Q: How does a nanobody grip a site where helices meet a strand, with greasy side chains to cover, charges to accommodate and backbone groups that need hydrogen bonds? The target is the repressor of arsenical resistance from Lactobacillales.

Target sequence: MKTVELFEPAMCCATGVCGPSVNPELLMITGAFEAMSKVDGVQATRYNLSNNPDTFSQRADILAAMADDTETNLPITVVDGEIVKQGTYPTLEELGHYTGLVFVPADENKGCCGGSGCC

Starting nanobody: DVQLVESGGGLVQPGGSLRLSCAASGFTDGPRDMGWFRQAPGKEREFIGTINNSASFMWYAVSEKGRFTISRDNSKNTLYLQMNSLRPEDTAVYYCARLKTPSSRMEDAYWGQGTLVTVSS

Here is the predicted structure of the unmutated complex.
Amino acid sequence: MKTVELFEPAMCCATGVCGPSVNPELLMITGAFEAMSKVDGVQATRYNLSNNPDTFSQRADILAAMADDTETNLPITVVDGEIVKQGTYPTLEELGHYTGLVFVPADENKGCCGGSGCC
Amino acid sequence: DVQLVESGGGLVQPGGSLRLSCAASGFTDGPRDMGWFRQAPGKEREFIGTINNSASFMWYAVSEKGRFTISRDNSKNTLYLQMNSLRPEDTAVYYCARLKTPSSRMEDAYWGQGTLVTVSS
């Protein structure tokens, strides 16, 4: 069992993919986490300060890593309970190395706020 | 009743290519994520890769990078696996799988009967 946890800054919706301008990095992260959630032997979860504040407050390692600067110190990537990346999002290549997968996006995403209702 | 039928398996020489097909029938709930798995004699079933319902995103086991390509044609309800540069260790029964719901894992999918691929000189 491989666990991948992503601790993200406050966002207007659960994925951060919202509004008329789509952040390509968040779009790829959303696709990768949806894919990982479907693979046997991988448990992938995203948490953000807006929707999951209790999760942050109960994790001493995450609180210490954020210090008092959530703009600089988030996002945080945790693999099998160990922080492996902080301050920037993991790339698809990095996520692939953590999980033994290769992610291949094919088409441009036409939606912006994927039904989460935020923004 | 729902059904997945794989085809295109057979005997091929090392270095050769094959294209497998999986025809889906009887499904009324729209397209779902689909994937390919294989099982060699005496081994556990091995994940090859998955393509999402709109064919906009694919993910593969890292061991198959670059040799295998998954595609689909939703107008024909068919999933494909293009296999290139085949090796004897690719000899296995290849299975097609289709998610039961949008949130299911592939382990809880509908499965086909499989098609045998033999790579031997």
């Amino acid at each position: 069992m491989k666990t991948v946890e992503l601790f993200e800054p406050a966002m207007c919706c659960a994925t951060g993919v919202c509004g008329p301008s789509v952040n390509p990095e968040l779009l790829m992260i959303t696709g990768a986490f949806e894919a990982m959630s479907k693979v046997d032997g991988v448990q992938a979860t995203r948490y953000n300060l807006s929707n999951n504040p209790d999760t942050f407050s109960q994790r001493a390692d995450i609180l210490a890593a954020m210090a008092d600067d959530t703009e600089t110190n988030l996002p945080i990537t945790v693999v099998d309970g160990e922080i492996v990346k902080q301050g920037t999002y993991p790339t698809l290549e990095e996520l692939g190395h953590y999980t033994g997968l290769v992610f291949v996006p094919a088409d441009e995403n036409k939606g912006c706020c994927g039904g989460s209702g935020c923004c | 009743d729902v059904q997945l039928v794989e085809s295109g398996g057979g005997l091929v020489q090392p270095g050769g290519s094959l294209r497998l097909s999986c025809a889906a029938s009887g499904f009324t709930d729209g397209p779902r994520d689909m994937g390919w798995f294989r099982q060699a004699p005496g081994k556990e079933r091995e994940f090859i890769g998955t393509i999402n319902n709109s064919a906009s995103f694919m993910w593969y086991a890292v061991s198959e990078k670059g040799r295998f390509t998954i595609s689909r044609d939703n107008s024909k309800n068919t999933l494909y696996l293009q296999m290139n540069s085949l090796r004897p260790e690719d000899t296995a029964v290849y299975y097609c799988a289709r998610l039961k719901t949008p949130s299911s894992r592939m382990e809880d999918a509908y499965w086909g009967q499989g098609t045998l691929v033999t790579v031997s000189s």

A: Comparing variants with the current lead, the best design so far, offers clues. Every structure and effect on binding here comes from computation, with no experiment behind it. Numbering runs sequentially along each chain, without an antibody scheme, and all mutations are in the binder.

Q: Round 1 is D33S/S56G. D33 in CDR1 forms a salt bridge with target K38, and S56 in CDR2 shares a backbone hydrogen bond with target A106. What is the expected affinity change?

A: A large decrease, with no reliable binding pose. Serine cannot keep the salt bridge and glycine may loosen CDR2, but either could be responsible.

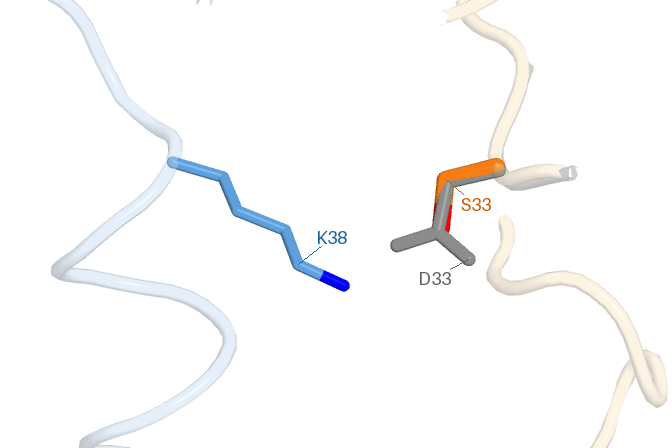
D33S overlaid on the earlier pose, with the old side chain gray, the new one orange and target K38 blue. Throughout, dashed lines are the polar contacts of just the one model drawn; a bond that most other predictions lack is treated as absent in the text.

Q: Round 2 is M58I/S104D. M58 in CDR2 lies against target V104, their backbones hydrogen-bonded, while S104 in CDR3 grazes target K38. Which binds more strongly, variant or current lead?

A: The current lead is predicted to. The variant's placement is uncertain, so contacts cannot explain the loss.

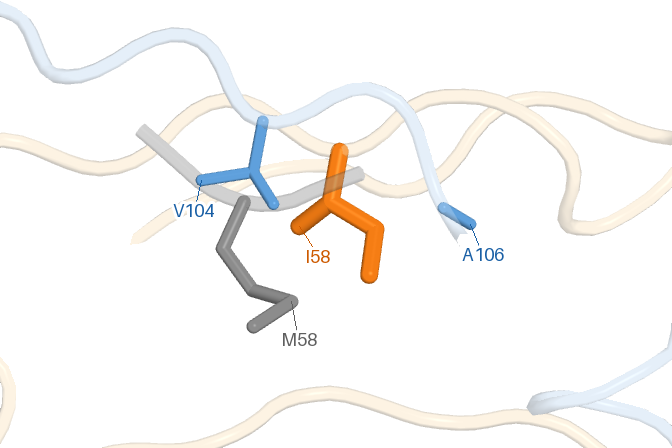
M58I beside target V104 and A106.

Q: Round 3 is S56R/F57Y. S56 bonds to target A106, and F57 nestles among target G31, A32, F103, V104 and P105. Claim: this variant binds better. Agree or disagree?

A: Disagree; predicted binding is far worse, and no clear pose emerges. The added hydroxyl may suit this nonpolar patch poorly, or arginine may crowd its neighbours.

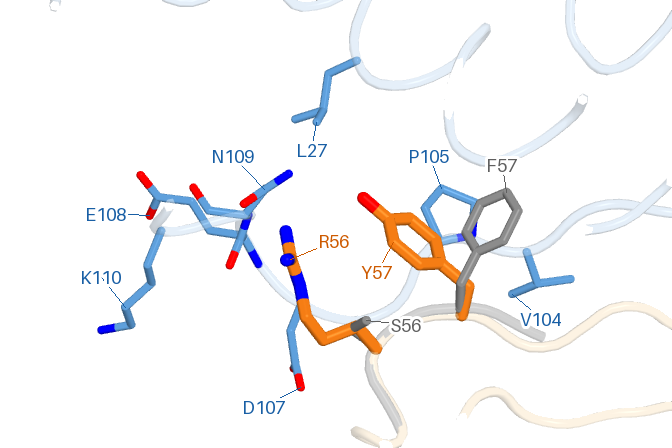
S56R/F57Y overlaid on the earlier pose, near target L27, V104, P105 and D107.

Q: Round 4 is N52D/R105S. N52 has no lasting target contact. R105 in CDR3 rests on target K38 and hydrogen-bonds to the backbone of target V39 and V42. How should affinity change?

A: It is expected to fall. The pose is unreliable, but serine is probably too short to make arginine's bonds. The new negative charge may also contribute.

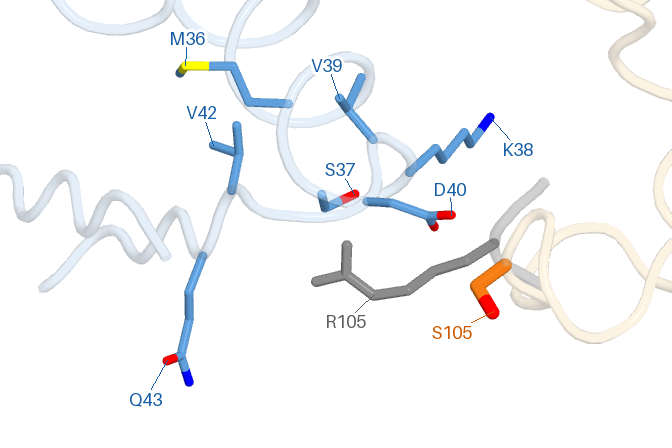
R105S overlaid on the earlier pose, near target K38, V39 and V42.

Q: Round 5 is M58S/M106Y. M58 covers target V104, and M106 bonds backbone to backbone with target K38. How does this rank against the current lead?

A: The lead is modelled as far stronger, and the variant cannot be placed with confidence. Lost packing at binder position 58 or added bulk at 106 might be the cause.

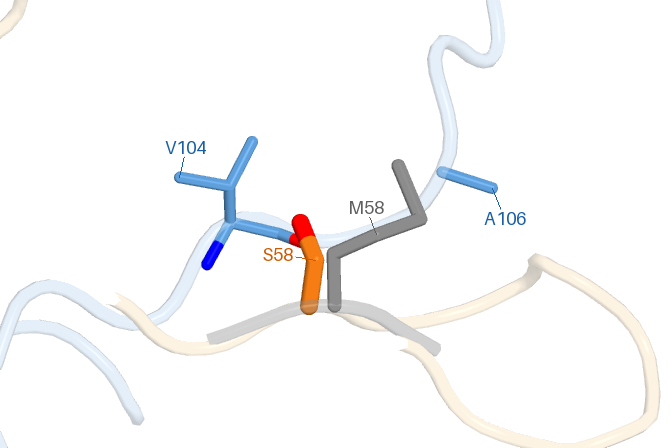
M58S beside target V104 and A106.

Q: Round 6 is S104Q, at the serine that grazes target K38. Suppose I claim it binds better. Do you agree?

A: Agreed, it is predicted to, and it becomes the current lead. Q104 still only brushes target K38, but binder P102 gains a backbone hydrogen bond to that lysine. The benefit may be indirect, through the shape of CDR3.

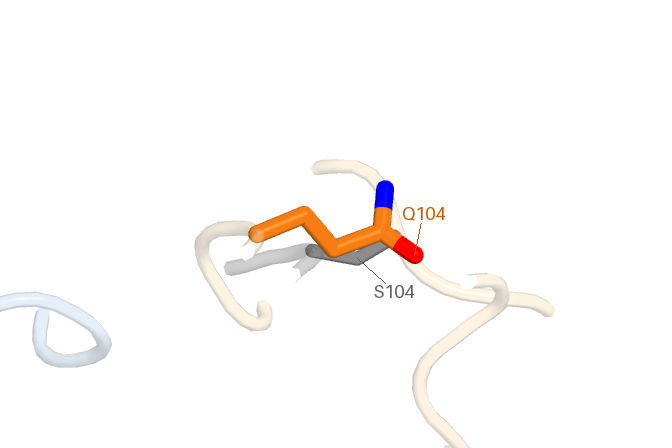
S104Q, with no target residue near enough to draw.

Q: Round 7 is M58I alone, replacing the methionine that lies against target V104. What happens to expected affinity?

A: It drops sharply, leaving no dependable pose. Both residues are hydrophobic, so shape presumably matters in this setting.

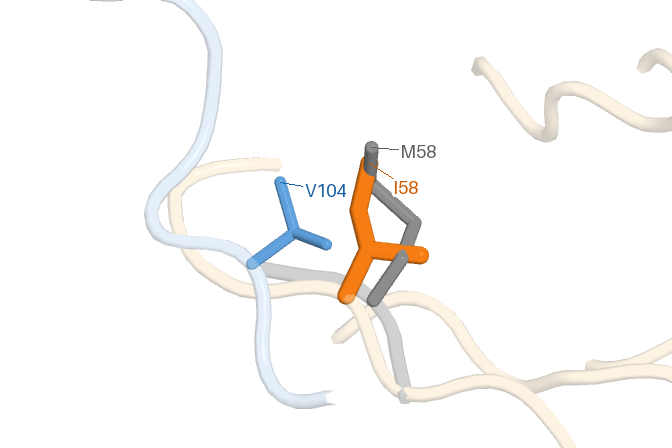
M58I beside target V104.

Q: Round 8 is Q104S/R105H. Both old residues touch target K38, Q104 only faintly, and R105 now bonds to the backbone of target S37, V39 and V42. Which design binds more strongly?

A: The current lead, by a wide predicted margin. S104 grazes target K38, and H105 merely skims target S37 and K38, without arginine's bonds. Binder P102 and M106 also lose their backbone bonds to target K38. Histidine probably lacks the reach, though undoing S104Q may share the blame.

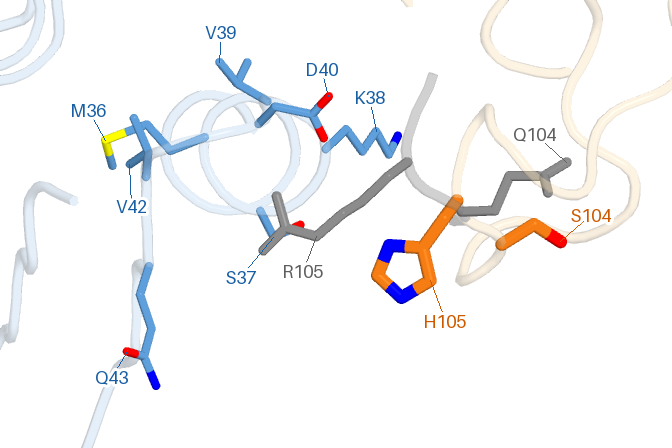
Q104S/R105H near target S37, K38, V39 and V42.

Q: Round 9 is D33E/R105N, changing the salt-bridge partner of target K38 and the arginine that bonds to the target backbone. Is it fair to call this a better binder?

A: No, it is computed to be far worse, with an uncertain pose. Glutamate keeps the charge and asparagine can donate hydrogen bonds, so the trouble may be altered length at either position, or the lost positive charge.

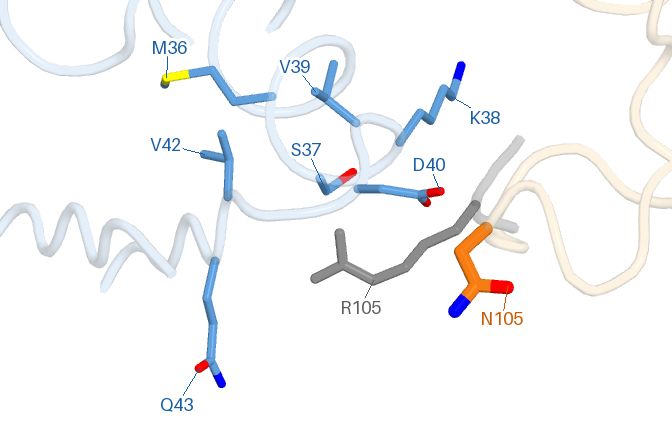
R105N overlaid on the earlier pose, near target S37, V39 and V42.

Q: Round 10 is M58Y/M106T. These methionines make backbone bonds with target V104 and K38 respectively. What affinity change is expected?

A: A steep decline, and no trustworthy pose. Either new side chain might disturb the backbone pairing, but their effects cannot be separated.

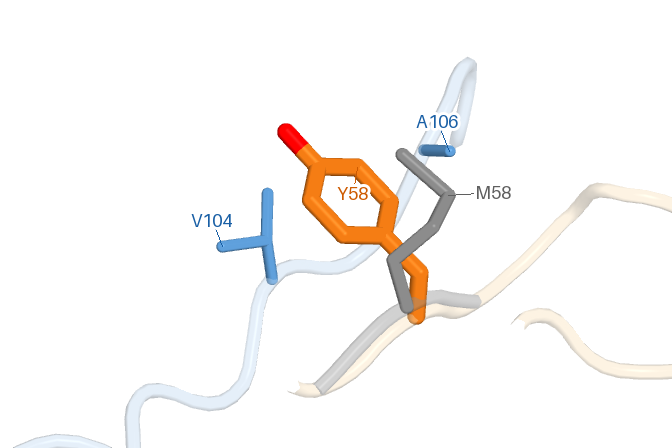
M58Y beside target V104 and A106.

Q: Round 11 is F57K. The ring currently touches target G31, A32, L92, F103, V104 and P105. Which ranks higher, variant or current lead?

A: The lead is predicted to bind much more strongly. The variant has no convincing pose, plausibly because burying a charge in this nonpolar patch is costly.

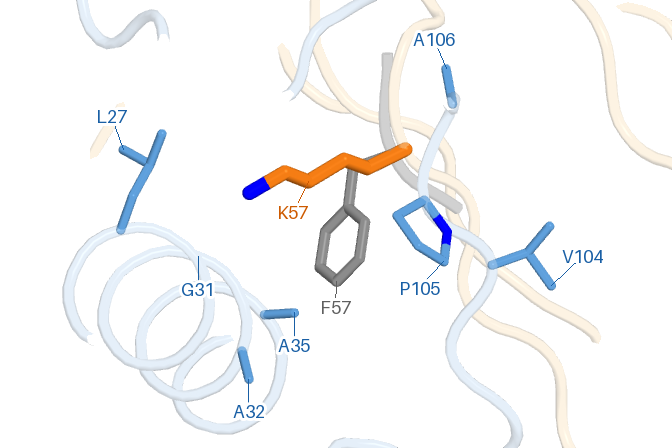
F57K overlaid on the earlier pose, near target G31, A32, V104 and P105.

Q: Round 12 is F57L/R105K, replacing that same ring and the arginine bonded to target S37, V39 and V42. Claim: the variant binds better. Agree or disagree?

A: Agree; modelled binding improves, and both mutations join S104Q in the current lead. L57 covers a smaller patch, target F103 and P105, and binder F47 loses contact with target L101. K105 keeps the bonds to the target backbone and rests against target S37 and K38. Both swaps preserve the side chain's character and may fit more comfortably, but neither can be credited alone.

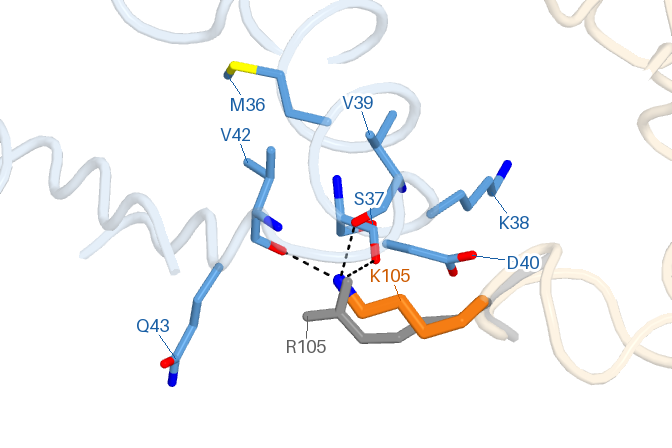
R105K near target S37, K38, V39 and V42.

Q: Round 13 is L99I, at a CDR3 leucine that presses against target K38. What is the expected effect on affinity?

A: A decrease. I99 scarcely reaches target K38, suggesting that branching nearer the backbone gives up packing against the lysine.

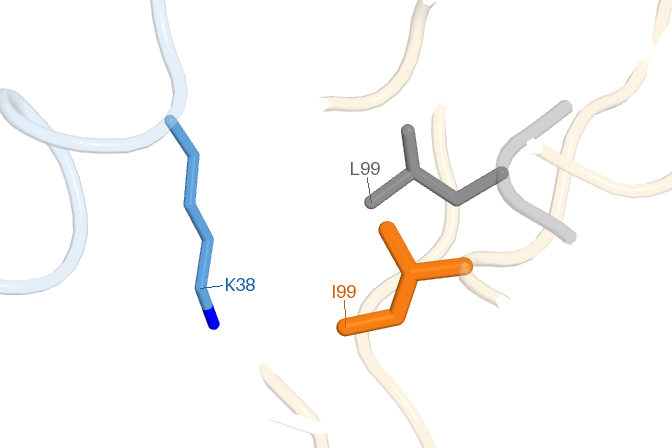
L99I beside target K38.

Q: Round 14 is M58V/W59V. M58 pairs with target V104, and its CDR2 neighbour W59 lies on target A35 and F103. Which is stronger, variant or current lead?

A: The variant appears stronger in the prediction and becomes the current lead. V58 keeps the backbone bond to target V104 and touches target N109, while V59 contacts target L101 and F103. In the binder's framework, F47 gains packing with target V39 and L101, and Y60 a hydrogen bond to target N109. Binder L57 loses target P105.

Smaller side chains may let this face settle closer. Since M58I fares badly alongside W59, the similarly branched V58 may depend on its smaller size or its new neighbour; no variant separates the pair.

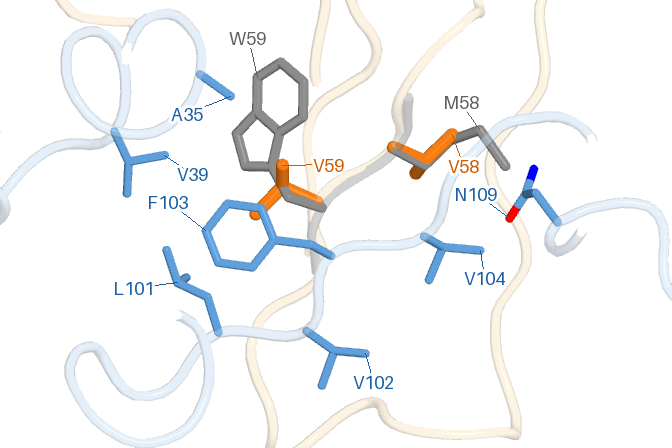
M58V/W59V near target A35, L101, F103, V104 and N109.

Q: Round 15 is L57Y/K105Q. L57 now touches target F103 and V104, and K105 bonds to the backbone of target S37, V39 and V42. Would you agree that this binds better?

A: No; it is predicted to bind far worse, and its pose is unresolved. Tyrosine may be too polar or bulky here, and glutamine lacks a charge that probably suits those backbone carbonyls.

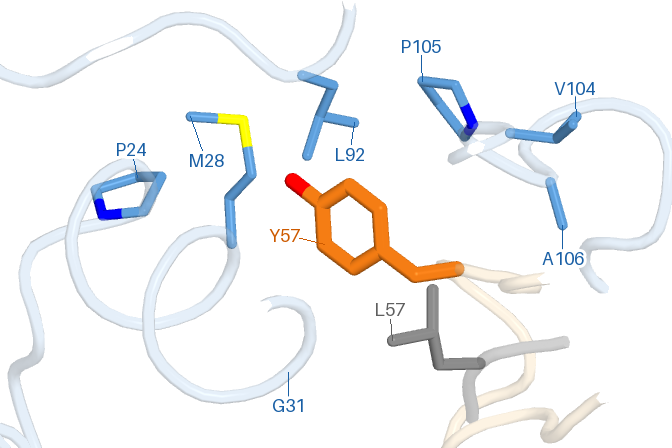
L57Y near target M28, G31, L92 and V104.

Q: Round 16 is K105H. Besides making those bonds, the lysine lies against target S37 and K38. How is affinity expected to change?

A: It decreases. H105 still contacts target K38 but loses the hydrogen bonds, and binder E107 loses its backbone bond to target D40. A shorter, mostly neutral ring seems a poor substitute for a long, charged donor.

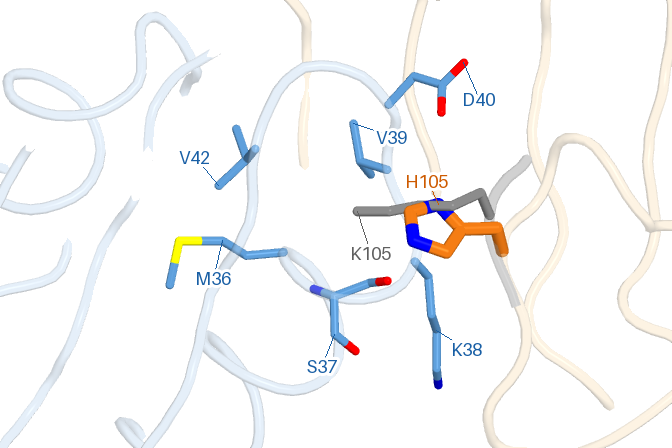
K105H near target S37, K38, V39, D40 and V42.

Q: Which design ranks highest overall?

A: The round 14 design, carrying F57L/M58V/W59V/S104Q/R105K. It is predicted to bind far better than the start, with a confidently modelled interface.

Its sequence: DVQLVESGGGLVQPGGSLRLSCAASGFTDGPRDMGWFRQAPGKEREFIGTINNSASLVVYAVSEKGRFTISRDNSKNTLYLQMNSLRPEDTAVYYCARLKTPSQKMEDAYWGQGTLVTVSS

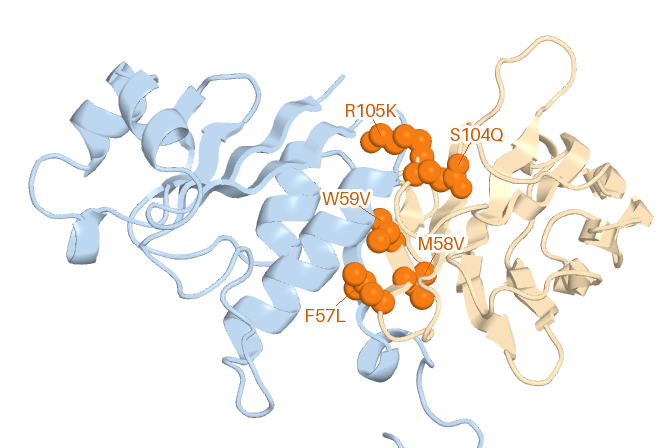
The whole final complex, target pale blue and binder pale orange, with side chains that differ from the start as orange spheres.

Q: What does this target want from a binder?

A: The predictions favor two anchors. One is backbone pairing, from binder positions 56, 58, 60 and 62 to target A106, V104, V102 and G100, flanked by nonpolar packing. Leucine at binder position 57 and valines at 58 and 59 suit it in the combinations tried.

The other surrounds target K38. The binder supplies a salt bridge from D33, packing from L99, and backbone bonds from P102 and M106, perhaps helped by Q104. Its position 105 favors a long, positive side chain that reaches the backbone of target S37, V39 and V42.

In the binder, the predictions argue against lysine at 57, isoleucine at 99, histidine at 105, and isoleucine at 58 beside W59. Tyrosine at 57, serine or tyrosine at 58, other neutral residues at 105, and replacements for D33, S56 or M106 also look unfavorable, though that evidence comes only from paired mutations.